Fitting a nanobody to the helical surface of HPr

The site on the phosphocarrier protein HPr, from an Actinomycetota bacterium, poses a problem of mixed chemistry. Its helices present nonpolar side chains right beside charged and polar ones, so a binder has to cover greasy patches while leaving the neighbouring charges with either water or a partner. We explore this with a nanobody, making one change per step to the best design so far, the incumbent. All structures and binding effects here are computed predictions, not laboratory measurements.

Target sequence: MTYTASVTVTDQLGLHARPAAQIAKLVKSAIEANPALVVTFKHTSGKQAQAKSALMLMALGAKSGESVEIQIEGTSDEAAAALVADIQGFLIE

Starting nanobody: QVQLVESGGGSVQAGGSLRLSCAASGYTDDILEMAWFRQAPGKGDERVAVIFLRAGLTNYADSVKGRFTISQDNAKNTVYLQMNSLKPEDTALYYCASRDLYSTSLDWDNWGQGTQVTVSS

Folding the sequences together gives this model.
Amino acid sequence: MTYTASVTVTDQLGLHARPAAQIAKLVKSAIEANPALVVTFKHTSGKQAQAKSALMLMALGAKSGESVEIQIEGTSDEAAAALVADIQGFLIE
Amino acid sequence: QVQLVESGGGSVQAGGSLRLSCAASGYTDDILEMAWFRQAPGKGDERVAVIFLRAGLTNYADSVKGRFTISQDNAKNTVYLQMNSLKPEDTALYYCASRDLYSTSLDWDNWGQGTQVTVSS
Repeated sequence: MTYTASVTVTDQLGLHARPAAQIAKLVKSAIEANPALVVTFKHTSGKQAQAKSALMLMALGAKSGESVEIQIEGTSDEAAAALVADIQGFLIE
Repeated sequence: QVQLVESGGGSVQAGGSLRLSCAASGYTDDILEMAWFRQAPGKGDERVAVIFLRAGLTNYADSVKGRFTISQDNAKNTVYLQMNSLKPEDTALYYCASRDLYSTSLDWDNWGQGTQVTVSS
């Protein structure tokens, strides 16, 4: 029931305000369409963030070159993979 | 600014099919998602289908799952709603909306004027 993927933060500034806001808006929009959806980022430091919150995402402190784990519940594997693909796109620059 | 224009509405008998189009023009590069809504007489607006244009994530209202398919063209300027196995309760004004990536709210930023779909017994 939980989809798990690892993504790498390649943006030179890490998981900063711009990608965090983009991810949060994507996730909030997706939750609006599917209220069962839960998207969680897990950092190797042990910190976690609800991906609907840009502030929590920034608080992870994920730096350029680091990987984060994304856990997605409440949707199909196909939908979860599409969300991860969009999230990866925001983390590259 | 984004302009949205719907087309493809009309009359069809129950069991039939229609394909709606929503053409986006203007500053379309920043659209995050597009959706089809419908409004039937005596009912509130219902969001029928959504597509997230970047990776193609879709979602459907339970009332149309398995019958309707939302899709997009390669340029991501037009979305379609393929409506199969139409029922009289699908009769409604169908209209599209878009949501920008960079706007500060979850409000739908742009709305079309709609196209009428009428399904007769």

Numbering is sequential along each chain, with no antibody scheme. In the starting model, the nanobody's CDR2 covers a nonpolar patch that includes target L26, A30 and L83. CDR3 surrounds target K25 with hydrogen bonds, while CDR1 and framework residue R47 reach target S29 and E32, respectively.

We begin in CDR3 with L101I, which I'd call a predicted loser for binding. The leucine rests against target Q22 and F90, whereas the isoleucine variant has no reliable modelled pose. The two side chains are equally large, so the trouble may be shape: isoleucine branches closer to the backbone.

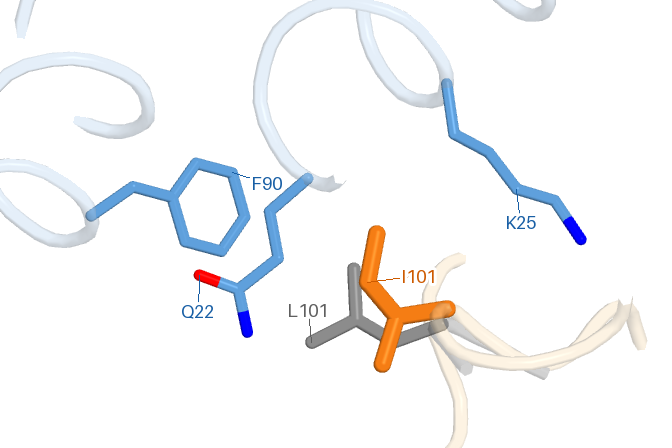
L101I near target Q22, K25 and F90, with the old side chain gray, the new one orange and target residues blue. Only one of the repeated predictions is pictured each time, with dashes for its possible hydrogen bonds; some don't hold up in repeat predictions, and the text doesn't count them.

Given A55L in CDR2, the variant is expected to fall far short of the incumbent. The alanine touches target A82, and its backbone hydrogen-bonds to target D86. With leucine, no convincing complex emerges, perhaps because the loop lies too close to the helix for the extra bulk.

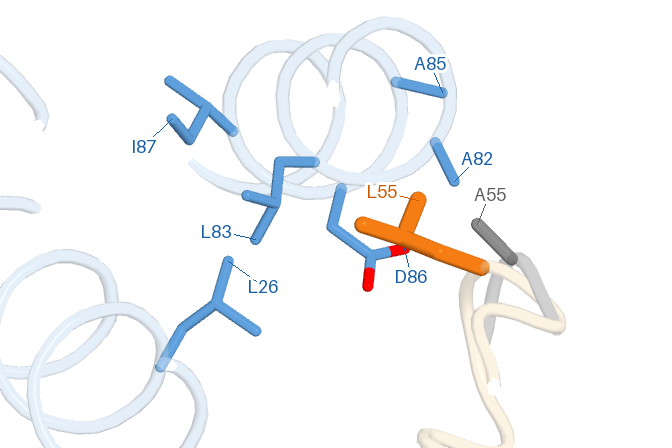
A55L laid onto the earlier design's pose, near target A82, L83 and D86.

For the Y102L variant, predicted affinity holds steady. The CDR3 tyrosine hydrogen-bonds to target Q22, which leucine only grazes. The aromatic ring appears dispensable, but with nothing gained the incumbent stays.

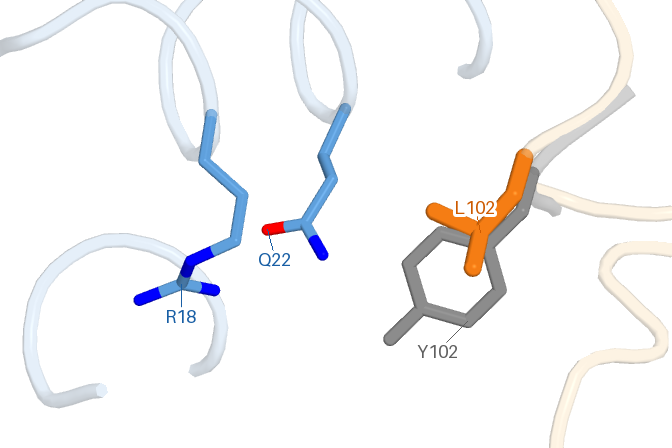
Y102L beside target R18 and Q22.

In silico, E33M in CDR1 should raise affinity. Glutamate's hydrogen bond to target S29 gives way to methionine packing against target S29 and E32. Removing a negative charge near that acidic residue plausibly helps.

The pose also shifts: binder V50 meets target A33, binder F52 reaches target L83, and binder R54 forms a salt bridge with target D86, while binder L32 and R47 give up some contacts. The benefit may therefore be spread across the interface. E33M is carried forward.

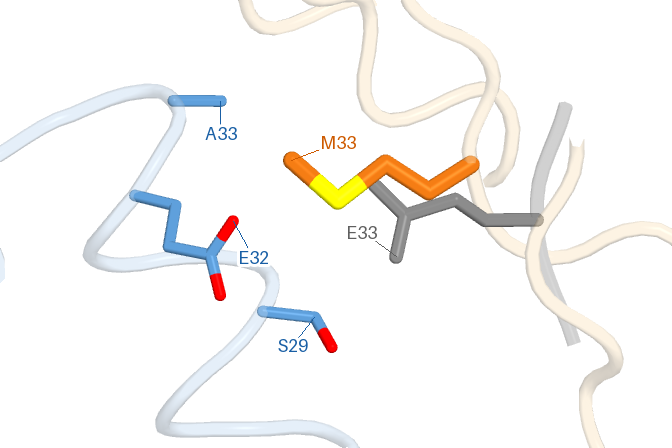
E33M with target S29, E32 and A33.

The next step is R54F in CDR2, which I'd call a heavy loser for predicted binding. Arginine's salt bridge to target D86 is traded for a ring against target F90, and nearby packing rearranges. The new nonpolar contact apparently cannot repay the loss of the charge pair.

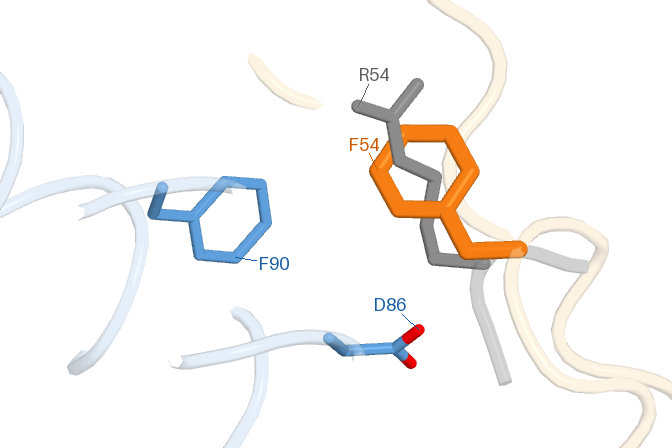
R54F near target D86 and F90, with the old binder laid onto the new pose.

With V50K in CDR2, the variant is expected to bind far more weakly than the incumbent. Valine sits against target A33, and the lysine variant cannot be placed with confidence. A likely reason is the cost of taking a long, charged side chain out of water at a small nonpolar contact.

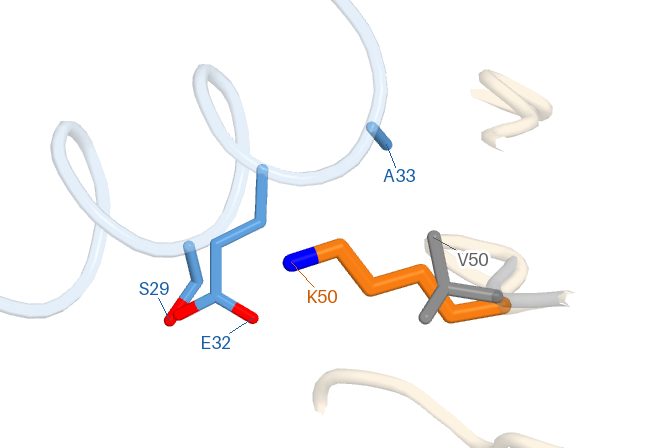
V50K laid onto the earlier design's pose, near target S29, E32 and A33.

For the A55F variant, modelled affinity declines. In the current pose the alanine touches target A79. Phenylalanine spreads over target E78, A79 and A82, but binder M33 loses target E32 and binder L57 loses target A33. Together with A55L, this suggests that position 55 needs to stay small, even when a larger residue touches more.

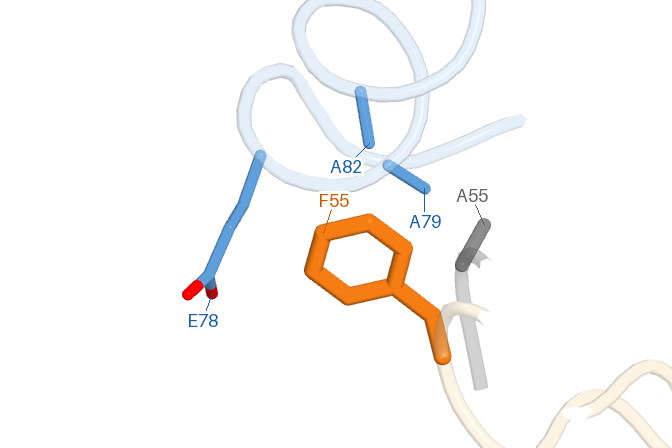
A55F with target E78, A79 and A82.

In silico, L32R in CDR1 should lower affinity sharply. The leucine now lies against target S29, and arginine leaves the pose uncertain. A positive charge may be unwelcome near target K25 and L26, though there are no dependable new contacts to confirm that.

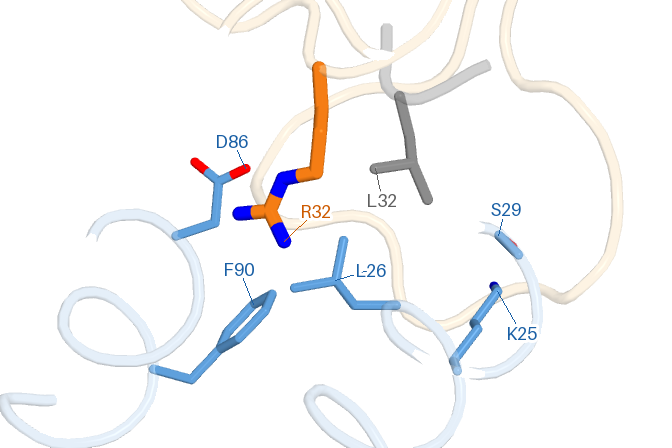
L32R among target K25, L26, S29, D86 and F90.

I'd call R99N, in CDR3, a big loser for computed binding. This arginine does several jobs, lying along target K25, hydrogen-bonding to target S29 and pairing with the charge of target E32. Asparagine is short and neutral, so it probably cannot cover them all, and the variant yields no trustworthy pose.

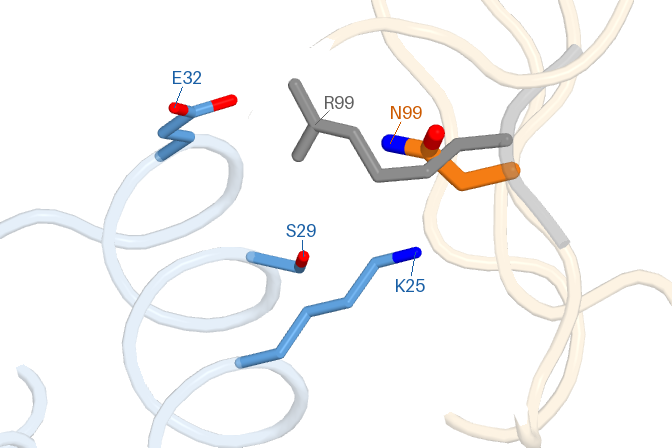
R99N with target K25, S29 and E32.

Given L101Y, the variant is expected to trail the incumbent by a wide margin. Leucine contacts target F90, and although tyrosine might seem a natural partner for that ring, the model settles on no clear complex. With isoleucine also disfavored, this spot seems to select for leucine's particular shape.

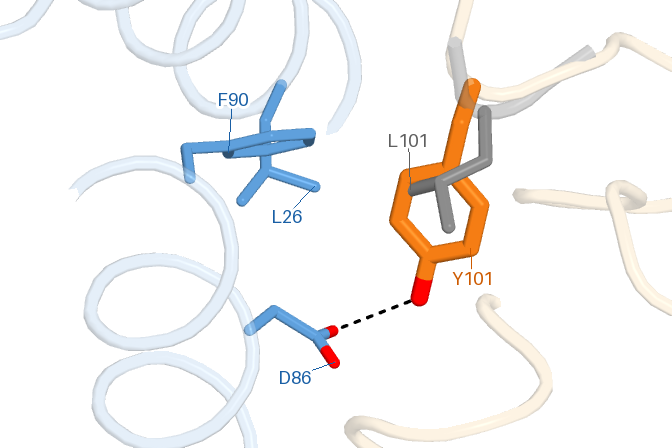
L101Y near target L26, D86 and F90.

For the F52L variant, predicted affinity improves greatly. The CDR2 phenylalanine touches target L26, S29, A30 and L83, of which leucine keeps only S29 and A30. Elsewhere, binder L57 gains target A79 and binder M33 loses target E32. The contacts alone do not explain so large a gain, although a smaller side chain may let the loop seat more comfortably. The incumbent becomes E33M+F52L.

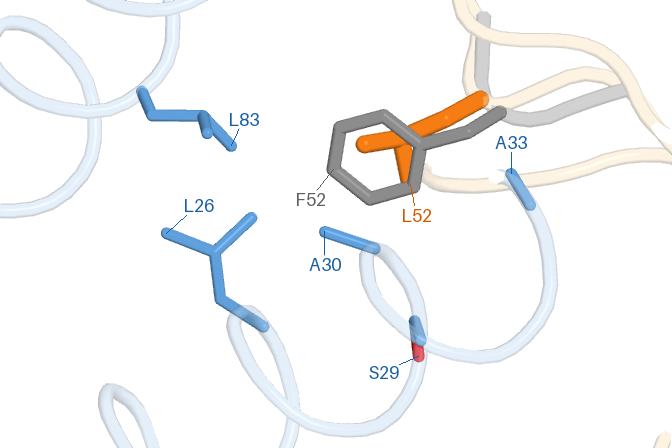
F52L among target L26, S29, A30, A33 and L83.

In silico, T104I in CDR3 should leave affinity about where it is. Threonine and isoleucine both rest on target A21, so exchanging a hydroxyl for more hydrocarbon seems to matter little. Threonine stays.

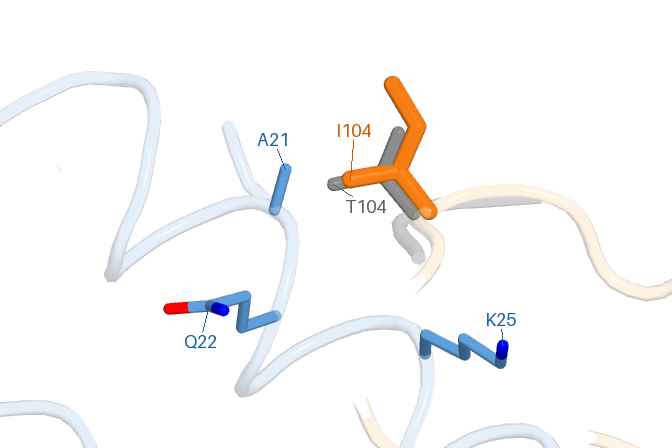
T104I beside target A21, Q22 and K25.

I'd call T104L neutral for predicted binding. Leucine keeps the contact with target A21, while the backbone of binder Y102 loses its hydrogen bond to target Q22 at no evident net cost. Position 104 looks tolerant, and the incumbent is unchanged.

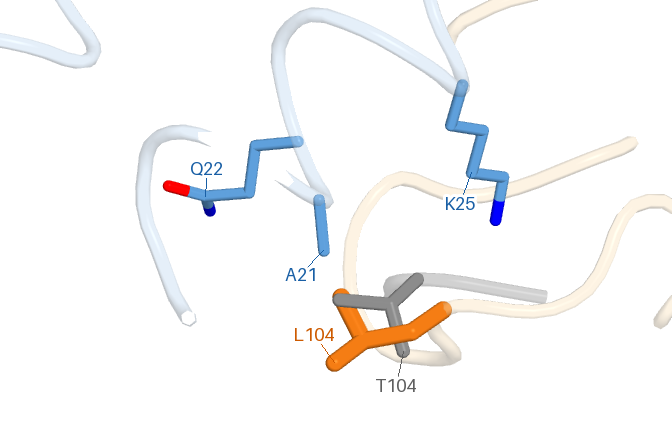
T104L beside target A21, Q22 and K25.

Given Y102R, the variant is expected to surpass the incumbent in binding. The backbone at this position keeps its hydrogen bond to target Q22 and adds one to target R18, while binder R54 gains packing against target D86. Because the new bond comes from the backbone, arginine may act indirectly, through the way the loop sits. Y102R is carried forward.

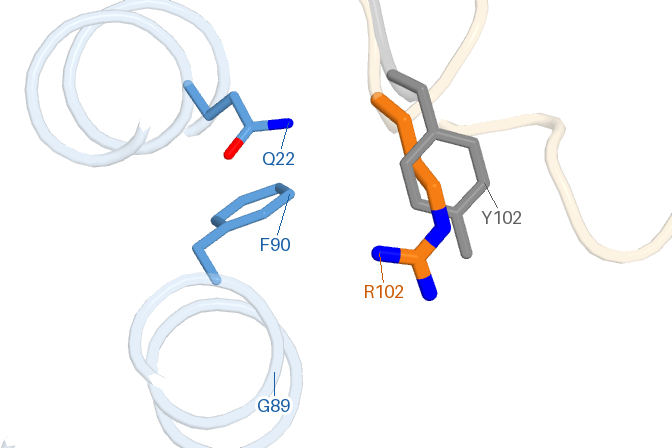
Y102R with target Q22, G89 and F90.

For the R102K variant, computed affinity holds steady. Lysine preserves the backbone hydrogen bonds to target R18 and Q22. Since leucine earlier offered nothing over tyrosine, the useful feature may be a long, flexible, positively charged side chain. The incumbent keeps arginine.

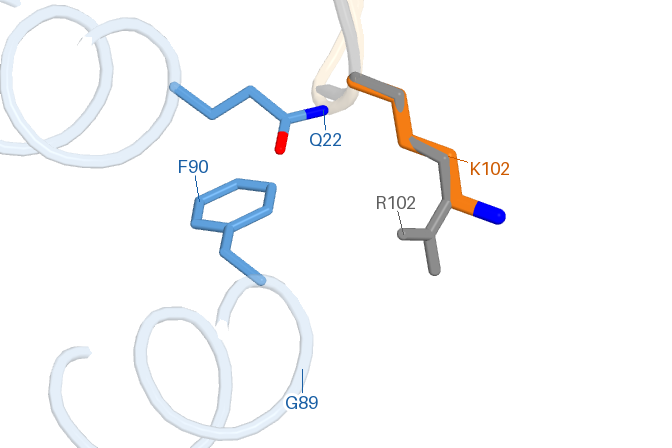
R102K with target Q22, G89 and F90.

In silico, R99Y should lower affinity severely. Tyrosine lies against target Q22, K25 and F90, but gives up arginine's hydrogen bond to target S29 and salt bridge to target E32. The pose shifts, bringing new CDR1 contacts while binder V50 and A55 lose target A33 and A79, respectively. Both a small and a large neutral replacement fare badly, which points to arginine's combination of charge and reach.

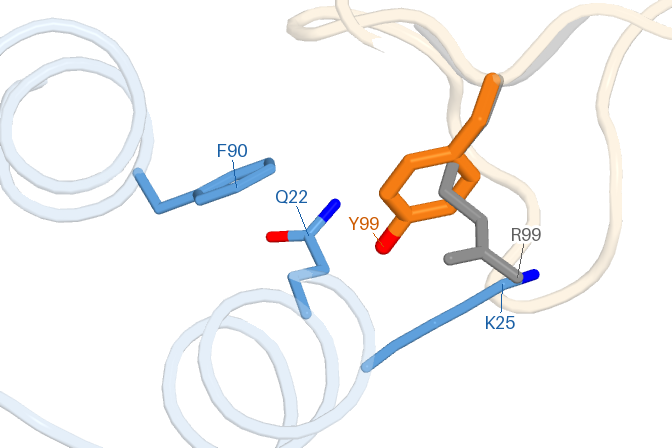
R99Y near target Q22, K25 and F90, with the old binder laid onto the new pose.

The best design overall is E33M+F52L+Y102R. It is predicted to bind far better than the starting nanobody, and its interface is modelled with confidence.

Final nanobody: QVQLVESGGGSVQAGGSLRLSCAASGYTDDILMMAWFRQAPGKGDERVAVILLRAGLTNYADSVKGRFTISQDNAKNTVYLQMNSLKPEDTALYYCASRDLRSTSLDWDNWGQGTQVTVSS

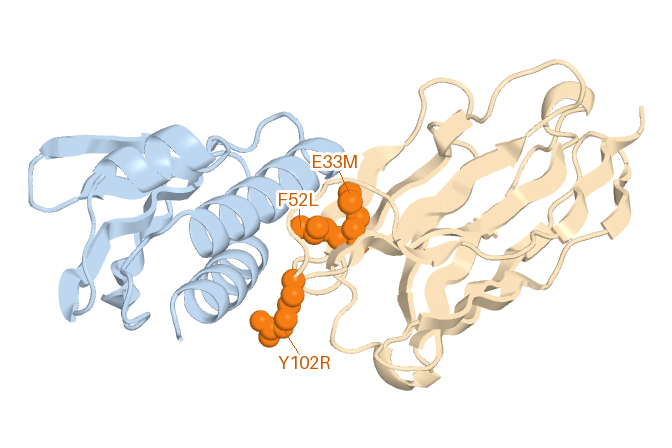
The whole final complex, with the target pale blue, the binder pale orange and the side chains that differ from the start as orange spheres.

For this target, the predictions favor a binder that pairs the acidic residues with positive charges: binder R99 and R47 for target E32, and binder R54 for target D86. Target K25 is held by hydrogen bonds from binder D100, S103 and S105, mostly through their backbones, although no step tests those positions.

Around these polar anchors, the predictions favor aliphatic side chains of modest size. That means methionine at binder position 33 and leucine at 52 over target S29, valine at 50 against target A33, and alanine at 55 against target A79 and L83. Leucines at binder positions 32 and 101 cover target L26 and F90. Binder position 102 does best with arginine or lysine, while 104 accepts threonine, isoleucine or leucine alike.

What the predictions advise against in the binder is added bulk at 55, a positive charge at 32 or 50, a differently shaped side chain at 101, and trading the salt bridge at 54 or 99 for aromatic packing.